# Fitting a nanobody to a TonB C-terminal domain

How does a binder grip a surface where charged and oily side chains lie close together? This site, on a TonB C-terminal domain-containing protein from Lewinellaceae, mixes lysines, arginines and acidic residues with hydrophobic groups. Covering the hydrophobic parts can pay, but any charge buried along the way needs a partner to replace the water it loses.

The target sequence: MRSLFYVLFTFFIASLSLFGQTDPILEEVDQMPLYKAVCGDGEDPKFCADRAMLQYVYSSIVYPKQAVAKEAEGMVVISFVVEKNGMISNPTIYRDQVGYGAGEEVLRIVRAMNDNNPSWKPGIHEGKPVRVEYKLPVKFKLS

The starting nanobody: EVQLVESGGGVVQPGGSLRLSCVASRITSRRISMAWYRQTPGNQRDWLATIFRVGVTMYADSVKGRFTVSRDNAKNTVYLQMNSLRPEDTALYYCRDEVYDYWGQGTLVTVSS

Modelled complex:
Amino acid sequence: MRSLFYVLFTFFIASLSLFGQTDPILEEVDQMPLYKAVCGDGEDPKFCADRAMLQYVYSSIVYPKQAVAKEAEGMVVISFVVEKNGMISNPTIYRDQVGYGAGEEVLRIVRAMNDNNPSWKPGIHEGKPVRVEYKLPVKFKLS
Amino acid sequence: EVQLVESGGGVVQPGGSLRLSCVASRITSRRISMAWYRQTPGNQRDWLATIFRVGVTMYADSVKGRFTVSRDNAKNTVYLQMNSLRPEDTALYYCRDEVYDYWGQGTLVTVSS
Repeated sequence: MRSLFYVLFTFFIASLSLFGQTDPILEEVDQMPLYKAVCGDGEDPKFCADRAMLQYVYSSIVYPKQAVAKEAEGMVVISFVVEKNGMISNPTIYRDQVGYGAGEEVLRIVRAMNDNNPSWKPGIHEGKPVRVEYKLPVKFKLS
Repeated sequence: EVQLVESGGGVVQPGGSLRLSCVASRITSRRISMAWYRQTPGNQRDWLATIFRVGVTMYADSVKGRFTVSRDNAKNTVYLQMNSLRPEDTALYYCRDEVYDYWGQGTLVTVSS
């Protein structure tokens, strides 16, 4: 009796997950998404956006205490989708060479990008805003 | 789908210099973070330097002040300038796309008299 109800419940949940098809997520597009920044006249907008994004990330990171204690260093890469409206969705640890909470710390920082207004200009492909997968590298180095 | 090709390795005397190059086969992938590593037989690959597309650089302590990483985005190329070379710098040198985890085949640097 109880196991039968459990099986039916899980089957209904799985069925509901098949709804809500969305537009495709692209990886390489005519204009990649750019982190919003105030740029100088004549400055390369890609360079300016990348600098502002890195400044936000590195000023926000708290190096996990256990990673410091273990002298753990390396690259963390977070994957997320930049939506057509410039909000981000589905932030995921793509690679975590550090461990000890480092991947989760970068996830926290990436999730906070949505806190107020869209932090990104969306990607453009064939003249239209599109959904783009973005990979953000963060290097953890002690010194 | 992306190939990284290192070049510029060779034999050099202690105190000498070499410049390594790493060329990517196509521009379609965004090269946000590129790095140089080296490997001696029986050991793991050691990280040496990272350069972001924006030009920010980071170095391992063992090479800081002697090695300089740079990039020419128009040529899709990353360089490693190695100065004041020592016998312990003898290794196979690799470039790596740190985001997508692509590696080159490596180029050998031998520092000996």

All structures and binding changes here are computational predictions, unconfirmed by measurement. Numbering runs sequentially along each chain and follows no antibody scheme. Each step edits the reference, meaning the best binder so far, and is compared with it.

## Step 1: Thr50→Tyr/Val99→Tyr

What happens when tyrosines replace Thr50 in CDR2 and Val99 in CDR3?

The variant underperforms in silico and is discarded. In the reference, Thr50 only grazes target Lys139, while Val99 rests against target Lys135 and Pro137 and hydrogen-bonds through its backbone to target Arg95. The variant has no reliable pose. Two large rings may crowd the interface, though neither is tested alone.

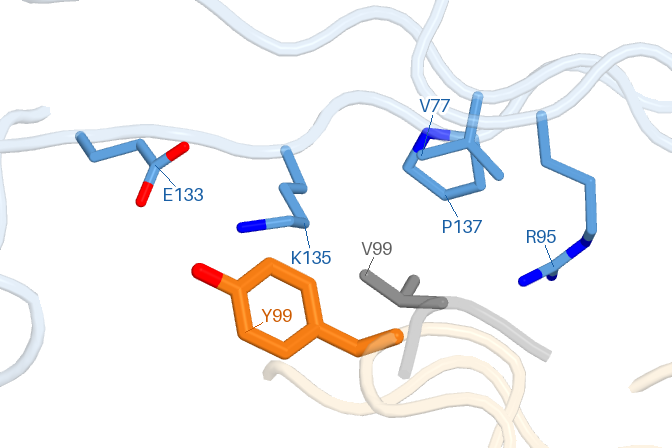
Val99→Tyr overlaid on the reference pose near target Arg95, Lys135 and Pro137, with the old side chain gray, the new one orange and target residues blue. These views use one predicted model apiece and draw its polar contacts as dashes; the discussion ignores those that don't recur across predictions.

## Step 2: Thr50→Val/Met58→Gly

How does CDR2 respond to valine at 50 and glycine at 58?

The pair is predicted to diminish binding, so the reference stays. Met58 lies against target Lys139, which Thr50 brushes. Glycine removes that packing side chain and loosens the backbone, a plausible cost, but the variant's placement is too uncertain to confirm it.

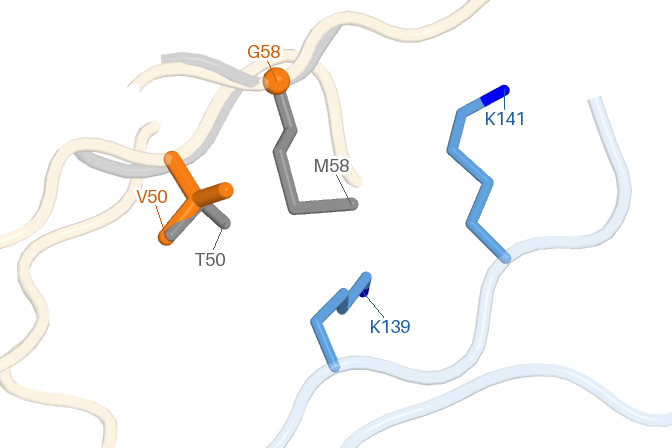
Met58→Gly and Thr50→Val beside target Lys139 and Lys141.

## Step 3: Glu98→Asp/Asp101→Ile

What follows from shortening one CDR3 acid and making another hydrophobic?

This version is predicted to bind more weakly and is dropped. Binder Glu98 has three target partners: it packs against Met75, hydrogen-bonds through its backbone to Arg95 and forms a salt bridge with Lys139. Asp101 leans on target Arg95. No dependable pose emerges, but less reach and less negative charge could both hurt among these basic residues.

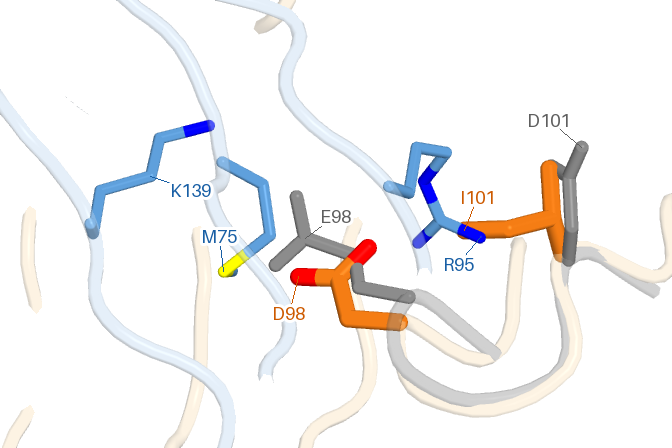
Glu98→Asp and Asp101→Ile overlaid on the reference pose near target Met75, Arg95 and Lys139.

## Step 4: Thr28→His/Glu98→Met

How do histidine in CDR1 and methionine in CDR3 fare together?

They underperform in silico and are not kept. Thr28 hydrogen-bonds to target Glu28 in the reference, and the variant cannot be placed with confidence. Methionine has roughly glutamate's length but cannot form its salt bridge with target Lys139, which may contribute.

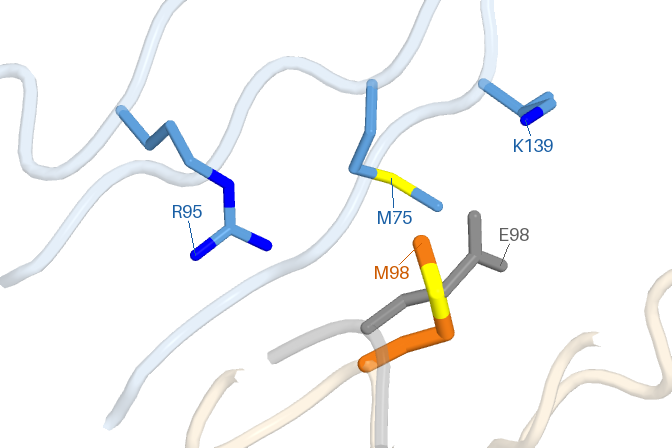
Glu98→Met overlaid on the reference pose near target Met75, Arg95 and Lys139.

## Step 5: Tyr59→His/Asp101→Glu

What comes of a smaller ring at CDR2 position 59 and a longer acid at 101?

Binding is predicted to weaken, leaving the reference unchanged. Tyr59 only skims target Lys141, and glutamate retains the charge that Asp101 holds beside target Arg95. These modest edits still yield no trustworthy pose, and the contacts do not explain why.

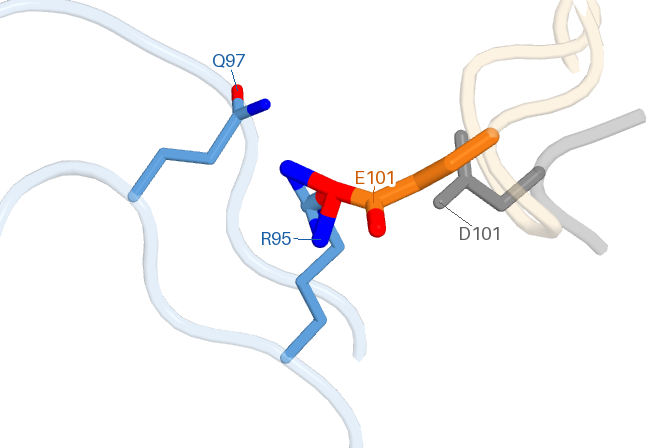
Asp101→Glu beside target Arg95 and Gln97.

## Step 6: Thr28→Asn/Ile32→Val

What do asparagine at 28 and valine at 32 do for CDR1?

The design is predicted to bind more weakly and is set aside. Asparagine could in principle replace Thr28's hydrogen bond to target Glu28, while valine offers one carbon less where Ile32 meets target Pro137. Looser packing is possible, but the new pose is unresolved.

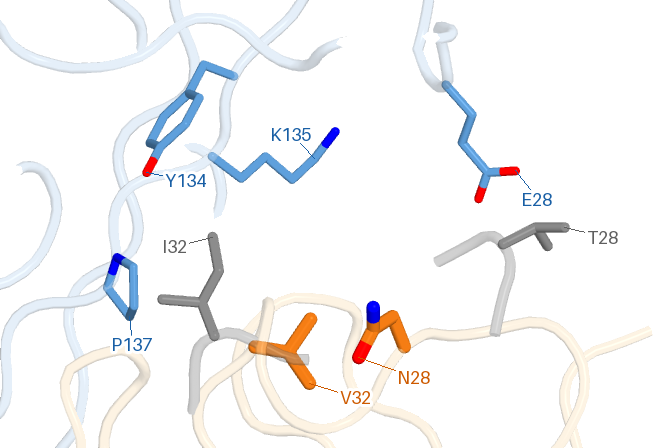
Ile32→Val and Thr28→Asn overlaid on the reference pose near target Glu28, Tyr134 and Pro137.

## Step 7: Arg53→Tyr

What is the effect of exchanging a CDR2 arginine for tyrosine?

This single edit is predicted to boost binding greatly, and the variant becomes the reference. Arg53 forms a salt bridge with target Asp50, whereas Tyr53 packs against Lys46 on the same target helix. Binder Phe52 also gains contact with target Lys139.

An exposed salt bridge can be worth little because water competes for both charges. Tyrosine probably gains by laying its ring along the lysine's hydrocarbon stem, and it also removes a positive charge from that lysine's neighborhood.

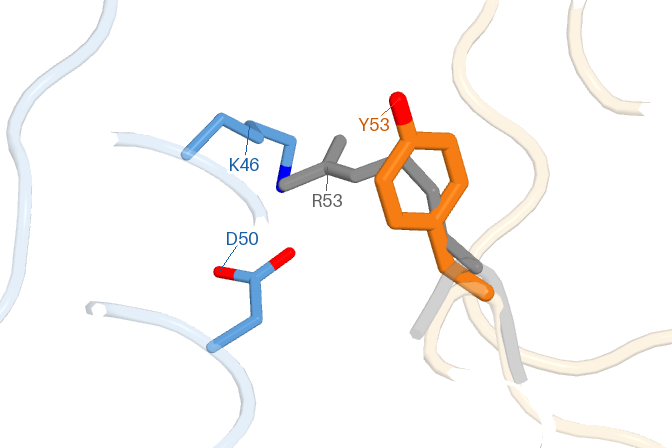
Arg53→Tyr beside target Lys46 and Asp50.

## Step 8: Val54→Leu/Tyr100→Trp

How does the interface take larger side chains at CDR2 position 54 and CDR3 position 100?

The variant underperforms by a wide margin in silico, so the Tyr53 reference stands. Val54 nestles against target Phe47 and Asp50, and Tyr100 against target Lys135. Either replacement might overfill its space, but there is no credible pose to check.

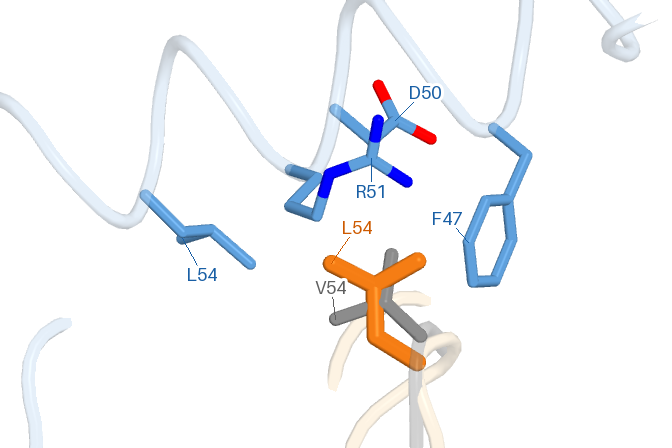
Val54→Leu near target Phe47, Asp50, Arg51 and Leu54.

## Step 9: Tyr59→Gln/Glu98→Leu

What results from glutamine at 59 and leucine at 98?

Predicted binding falls sharply, and both edits are dropped. The variant has no settled position on the target. Tyr59 makes only glancing contact with target Lys141, so suspicion falls more on leucine, which might suit target Met75 but cannot pair with the charge of target Lys139.

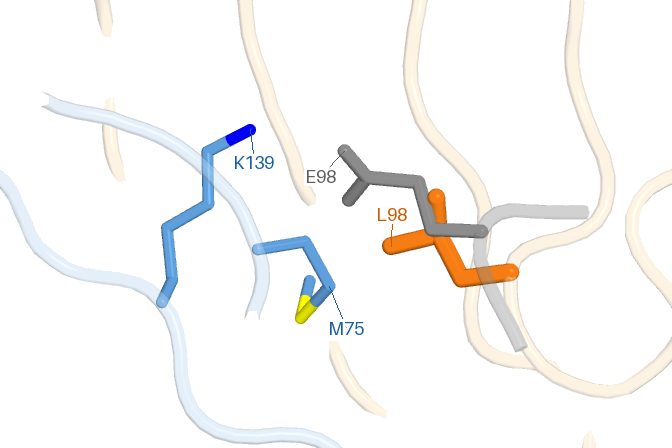
Glu98→Leu overlaid on the reference pose near target Met75 and Lys139.

## Step 10: Thr28→Arg/Tyr53→Trp

Does arginine at 28 with tryptophan at 53 change the prediction?

The combination underperforms in silico and is not retained. Arg28 replaces a hydrogen bond to target Glu28 with packing and a salt bridge, and Trp53 touches target Asp50 as well as Lys46. However, binder Phe52 loses target Lys139. The larger ring may shift CDR2, though the two edits cannot be separated. Added contacts can carry a cost elsewhere.

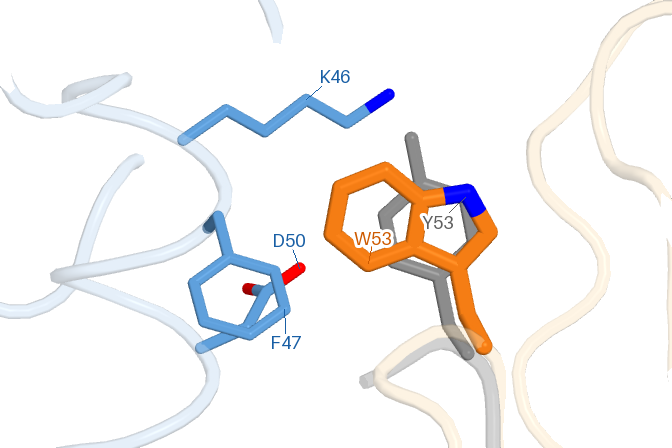
Tyr53→Trp beside target Lys46, Phe47 and Asp50.

## Step 11: Glu98→Asp

What does shortening the acid at 98 do on its own?

It is predicted to diminish binding, so glutamate stays. Asp98 keeps the packing against target Met75 and the backbone hydrogen bond to target Arg95, but loses the salt bridge to target Lys139. With charge unchanged, the likely cause is reach: aspartate is one methylene shorter.

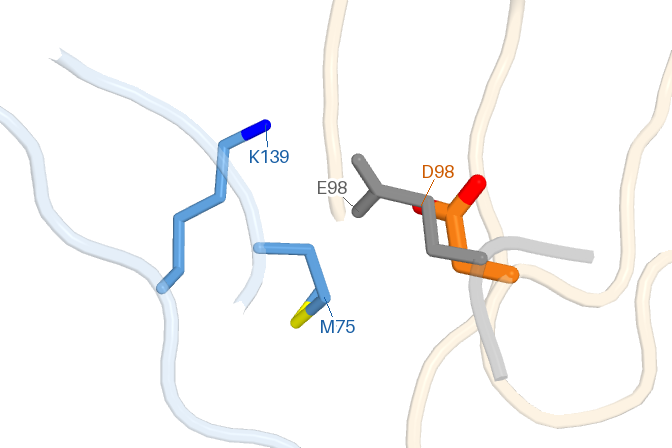
Glu98→Asp beside target Met75 and Lys139.

## Step 12: Thr28→Lys/Val99→Thr

How does lysine at 28 combine with threonine at 99?

The pair outperforms the reference in silico, and both edits carry forward. Lys28 gives up threonine's hydrogen bond and only brushes target Glu28. Thr99, shaped much like valine, preserves the contacts with target Arg95, Lys135 and Pro137. These contacts do not explain the gain, and neither edit can be credited alone.

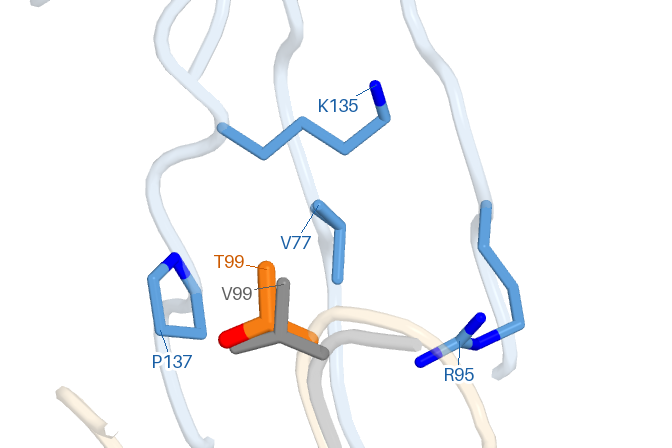
Val99→Thr among target Val77, Arg95, Lys135 and Pro137.

## Step 13: Ser29→Asn

What happens when CDR1 carries asparagine in place of Ser29?

The variant is predicted to bind far more weakly and is discarded. Ser29 hardly reaches target Glu28, whereas Asn29 hydrogen-bonds to the backbone of target Val29 and Asp30. Binder Arg31 also gains packing and a salt bridge with target Asp50. Yet binder Ile32 and Ser33 both leave target Pro137, and binder Phe52 leaves target Lys139. The new polar bonds seem to draw the binder away from more valuable packing.

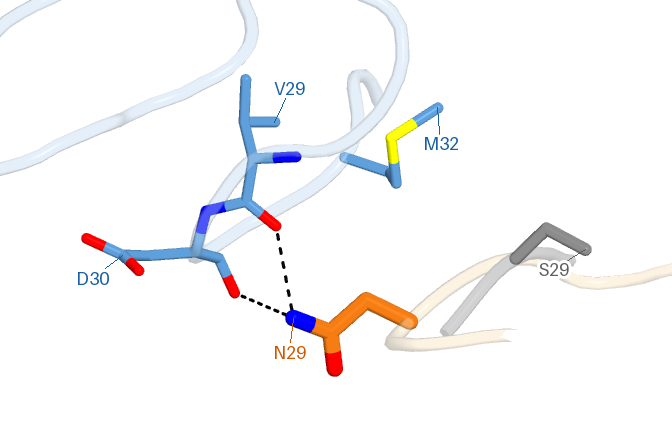
Ser29→Asn near target Val29, Asp30 and Met32, with the earlier binder overlaid on the new pose.

## Step 14: Arg30→Ile/Tyr53→Leu

How do aliphatic side chains perform at CDR1 position 30 and CDR2 position 53?

They are predicted to diminish binding steeply and are left behind. In this reference, Arg30 packs against target Tyr134, and Tyr53 against target Lys46 and Phe47. The variant lacks a reliable pose. Leucine may be a poor substitute for the flat ring, though losing the arginine could matter as much.

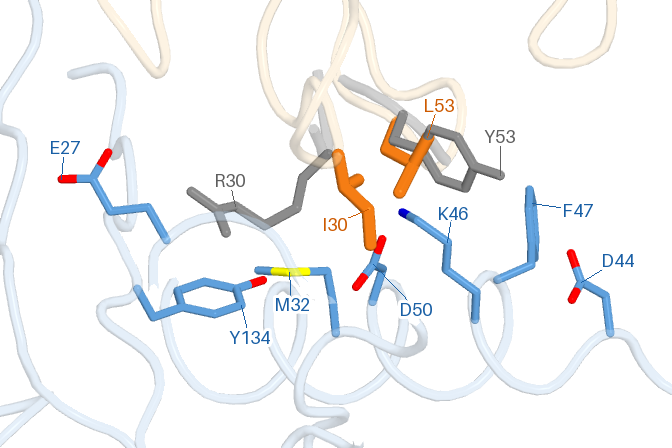
Arg30→Ile and Tyr53→Leu overlaid on the reference pose near target Lys46, Phe47, Asp50 and Tyr134.

## Step 15: Arg31→Leu/Tyr100→Asn

What comes of leucine at CDR1 position 31 and asparagine at 100?

This design is predicted to bind more tightly and becomes the reference. Neither arginine nor leucine at 31 touches the target steadily. Asn100 trades tyrosine's packing against target Lys135 for light contact with target Tyr94, Arg95 and Lys135, while binder Ser29 settles against target Met32. The benefit may be indirect, through loop positioning or reduced positive charge, and neither edit is isolated.

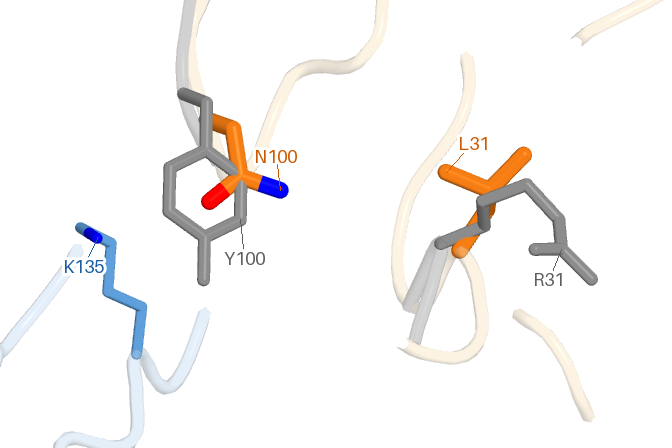
Tyr100→Asn and Arg31→Leu, with target Lys135.

## Step 16: Ser29→Ile/Tyr59→Arg

What is the outcome of isoleucine at 29 and arginine at 59?

The variant heavily underperforms in silico and is dropped. Ser29 now rests on target Met32, and Tyr59 grazes target Lys141. Isoleucine might crowd the methionine, or arginine might repel the lysine, but the pose is too uncertain to decide.

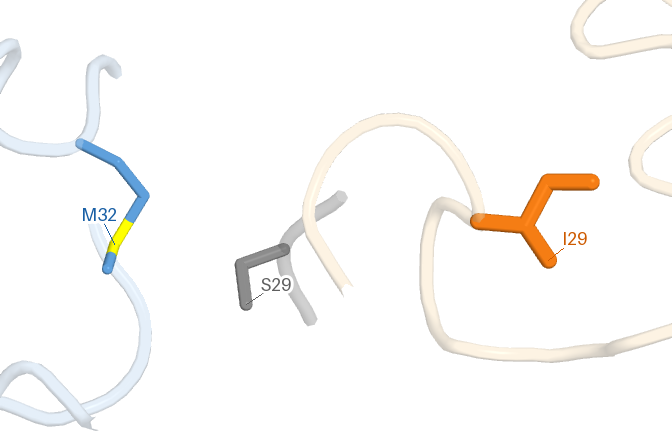
Ser29→Ile overlaid on the reference pose beside target Met32.

## Step 17: Arg96→Tyr/Thr99→Asp

How does CDR3 respond to losing an arginine and gaining an aspartate?

Much weaker binding is predicted, so the reference holds. Binder Arg96 sits near the like charge of target Arg95, and Thr99 packs against target Lys135 and Pro137. No convincing pose results. Any relief from repulsion may be outweighed by burying aspartate against proline, or Arg96 may help shape its own loop.

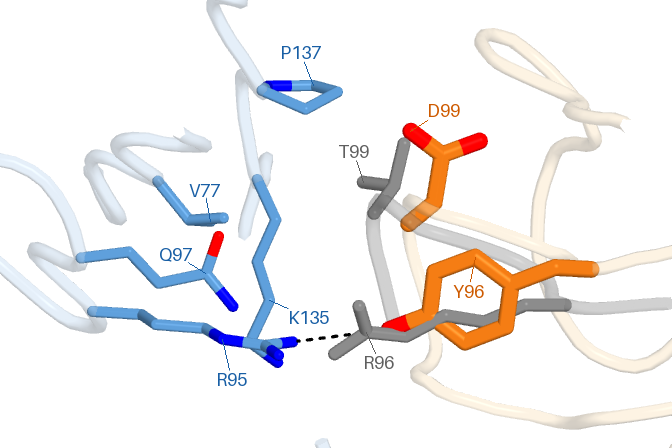
Thr99→Asp and Arg96→Tyr near target Arg95, Lys135 and Pro137.

## Step 18: Ser29→Pro/Asn100→Phe

What do proline at 29 and phenylalanine at 100 bring?

They are predicted to diminish binding greatly and are not adopted. Phe100 packs against target Lys135, which Asn100 only brushes, but Pro29 loses serine's contact with target Met32. Binder Lys28 also loses its salt bridge to target Glu27 and its packing on target Glu28, and binder Arg30 stops packing against target Asp50. These losses cluster in CDR1, suggesting that proline distorts the loop, although it is not tested alone.

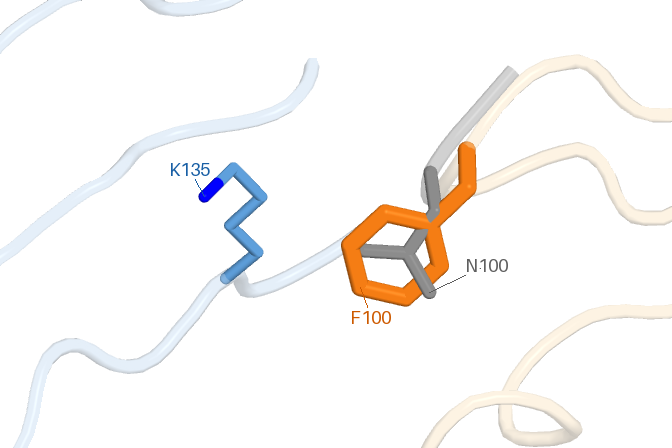
Asn100→Phe beside target Lys135.

## The resulting design

The best design comes from step 15 and carries Thr28→Lys/Arg31→Leu/Arg53→Tyr/Val99→Thr/Tyr100→Asn. It far outperforms the starting nanobody in silico, with a confidently predicted interface.

Its sequence: EVQLVESGGGVVQPGGSLRLSCVASRIKSRLISMAWYRQTPGNQRDWLATIFYVGVTMYADSVKGRFTVSRDNAKNTVYLQMNSLRPEDTALYYCRDETNDYWGQGTLVTVSS

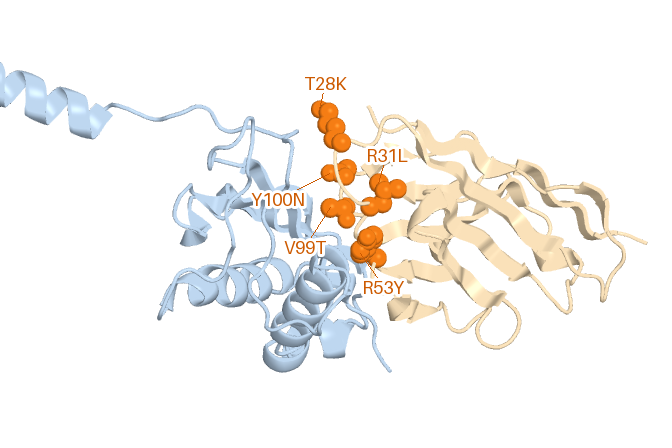
The final complex, with the target pale blue, the binder pale orange and side chains that differ from the start as orange spheres.

## What this target wants from a binder

The predictions favor CDR2 packing against the target's helical surface. Tyrosine at binder position 53, the only edit to give a predicted gain alone, covers target Lys46, Phe47 and Asp50. Beside it, compact Val54 meets target Phe47, Asp50 and Arg51, while Phe52 and Met58 both pack against target Lys139.

Around target Pro137, the predictions favor keeping binder Ile32 and Ser33, with a small, uncharged, branched residue at 99. Position 98 appears to need glutamate's charge and length to reach target Lys139. In the framework, Trp47 packs against target Lys139 and Lys141, and Asp61 pairs with the latter.

In the final model, CDR1 uses Lys28 and Arg30 to pair with target Glu27 and Asp50 respectively, and small Ser29 rests on target Met32. Leu31 and Asn100 are supported only as a pair, as are Lys28 and Thr99.

The predictions most directly disfavor aspartate at 98 and asparagine at 29. With less certainty, because the edits come in pairs, they disfavor neutral residues at 98, bulk or negative charge at 99, and tryptophan or leucine at 53. They also argue against gaining polar bonds at the edge of the interface at the cost of packing on target Pro137 and Lys139.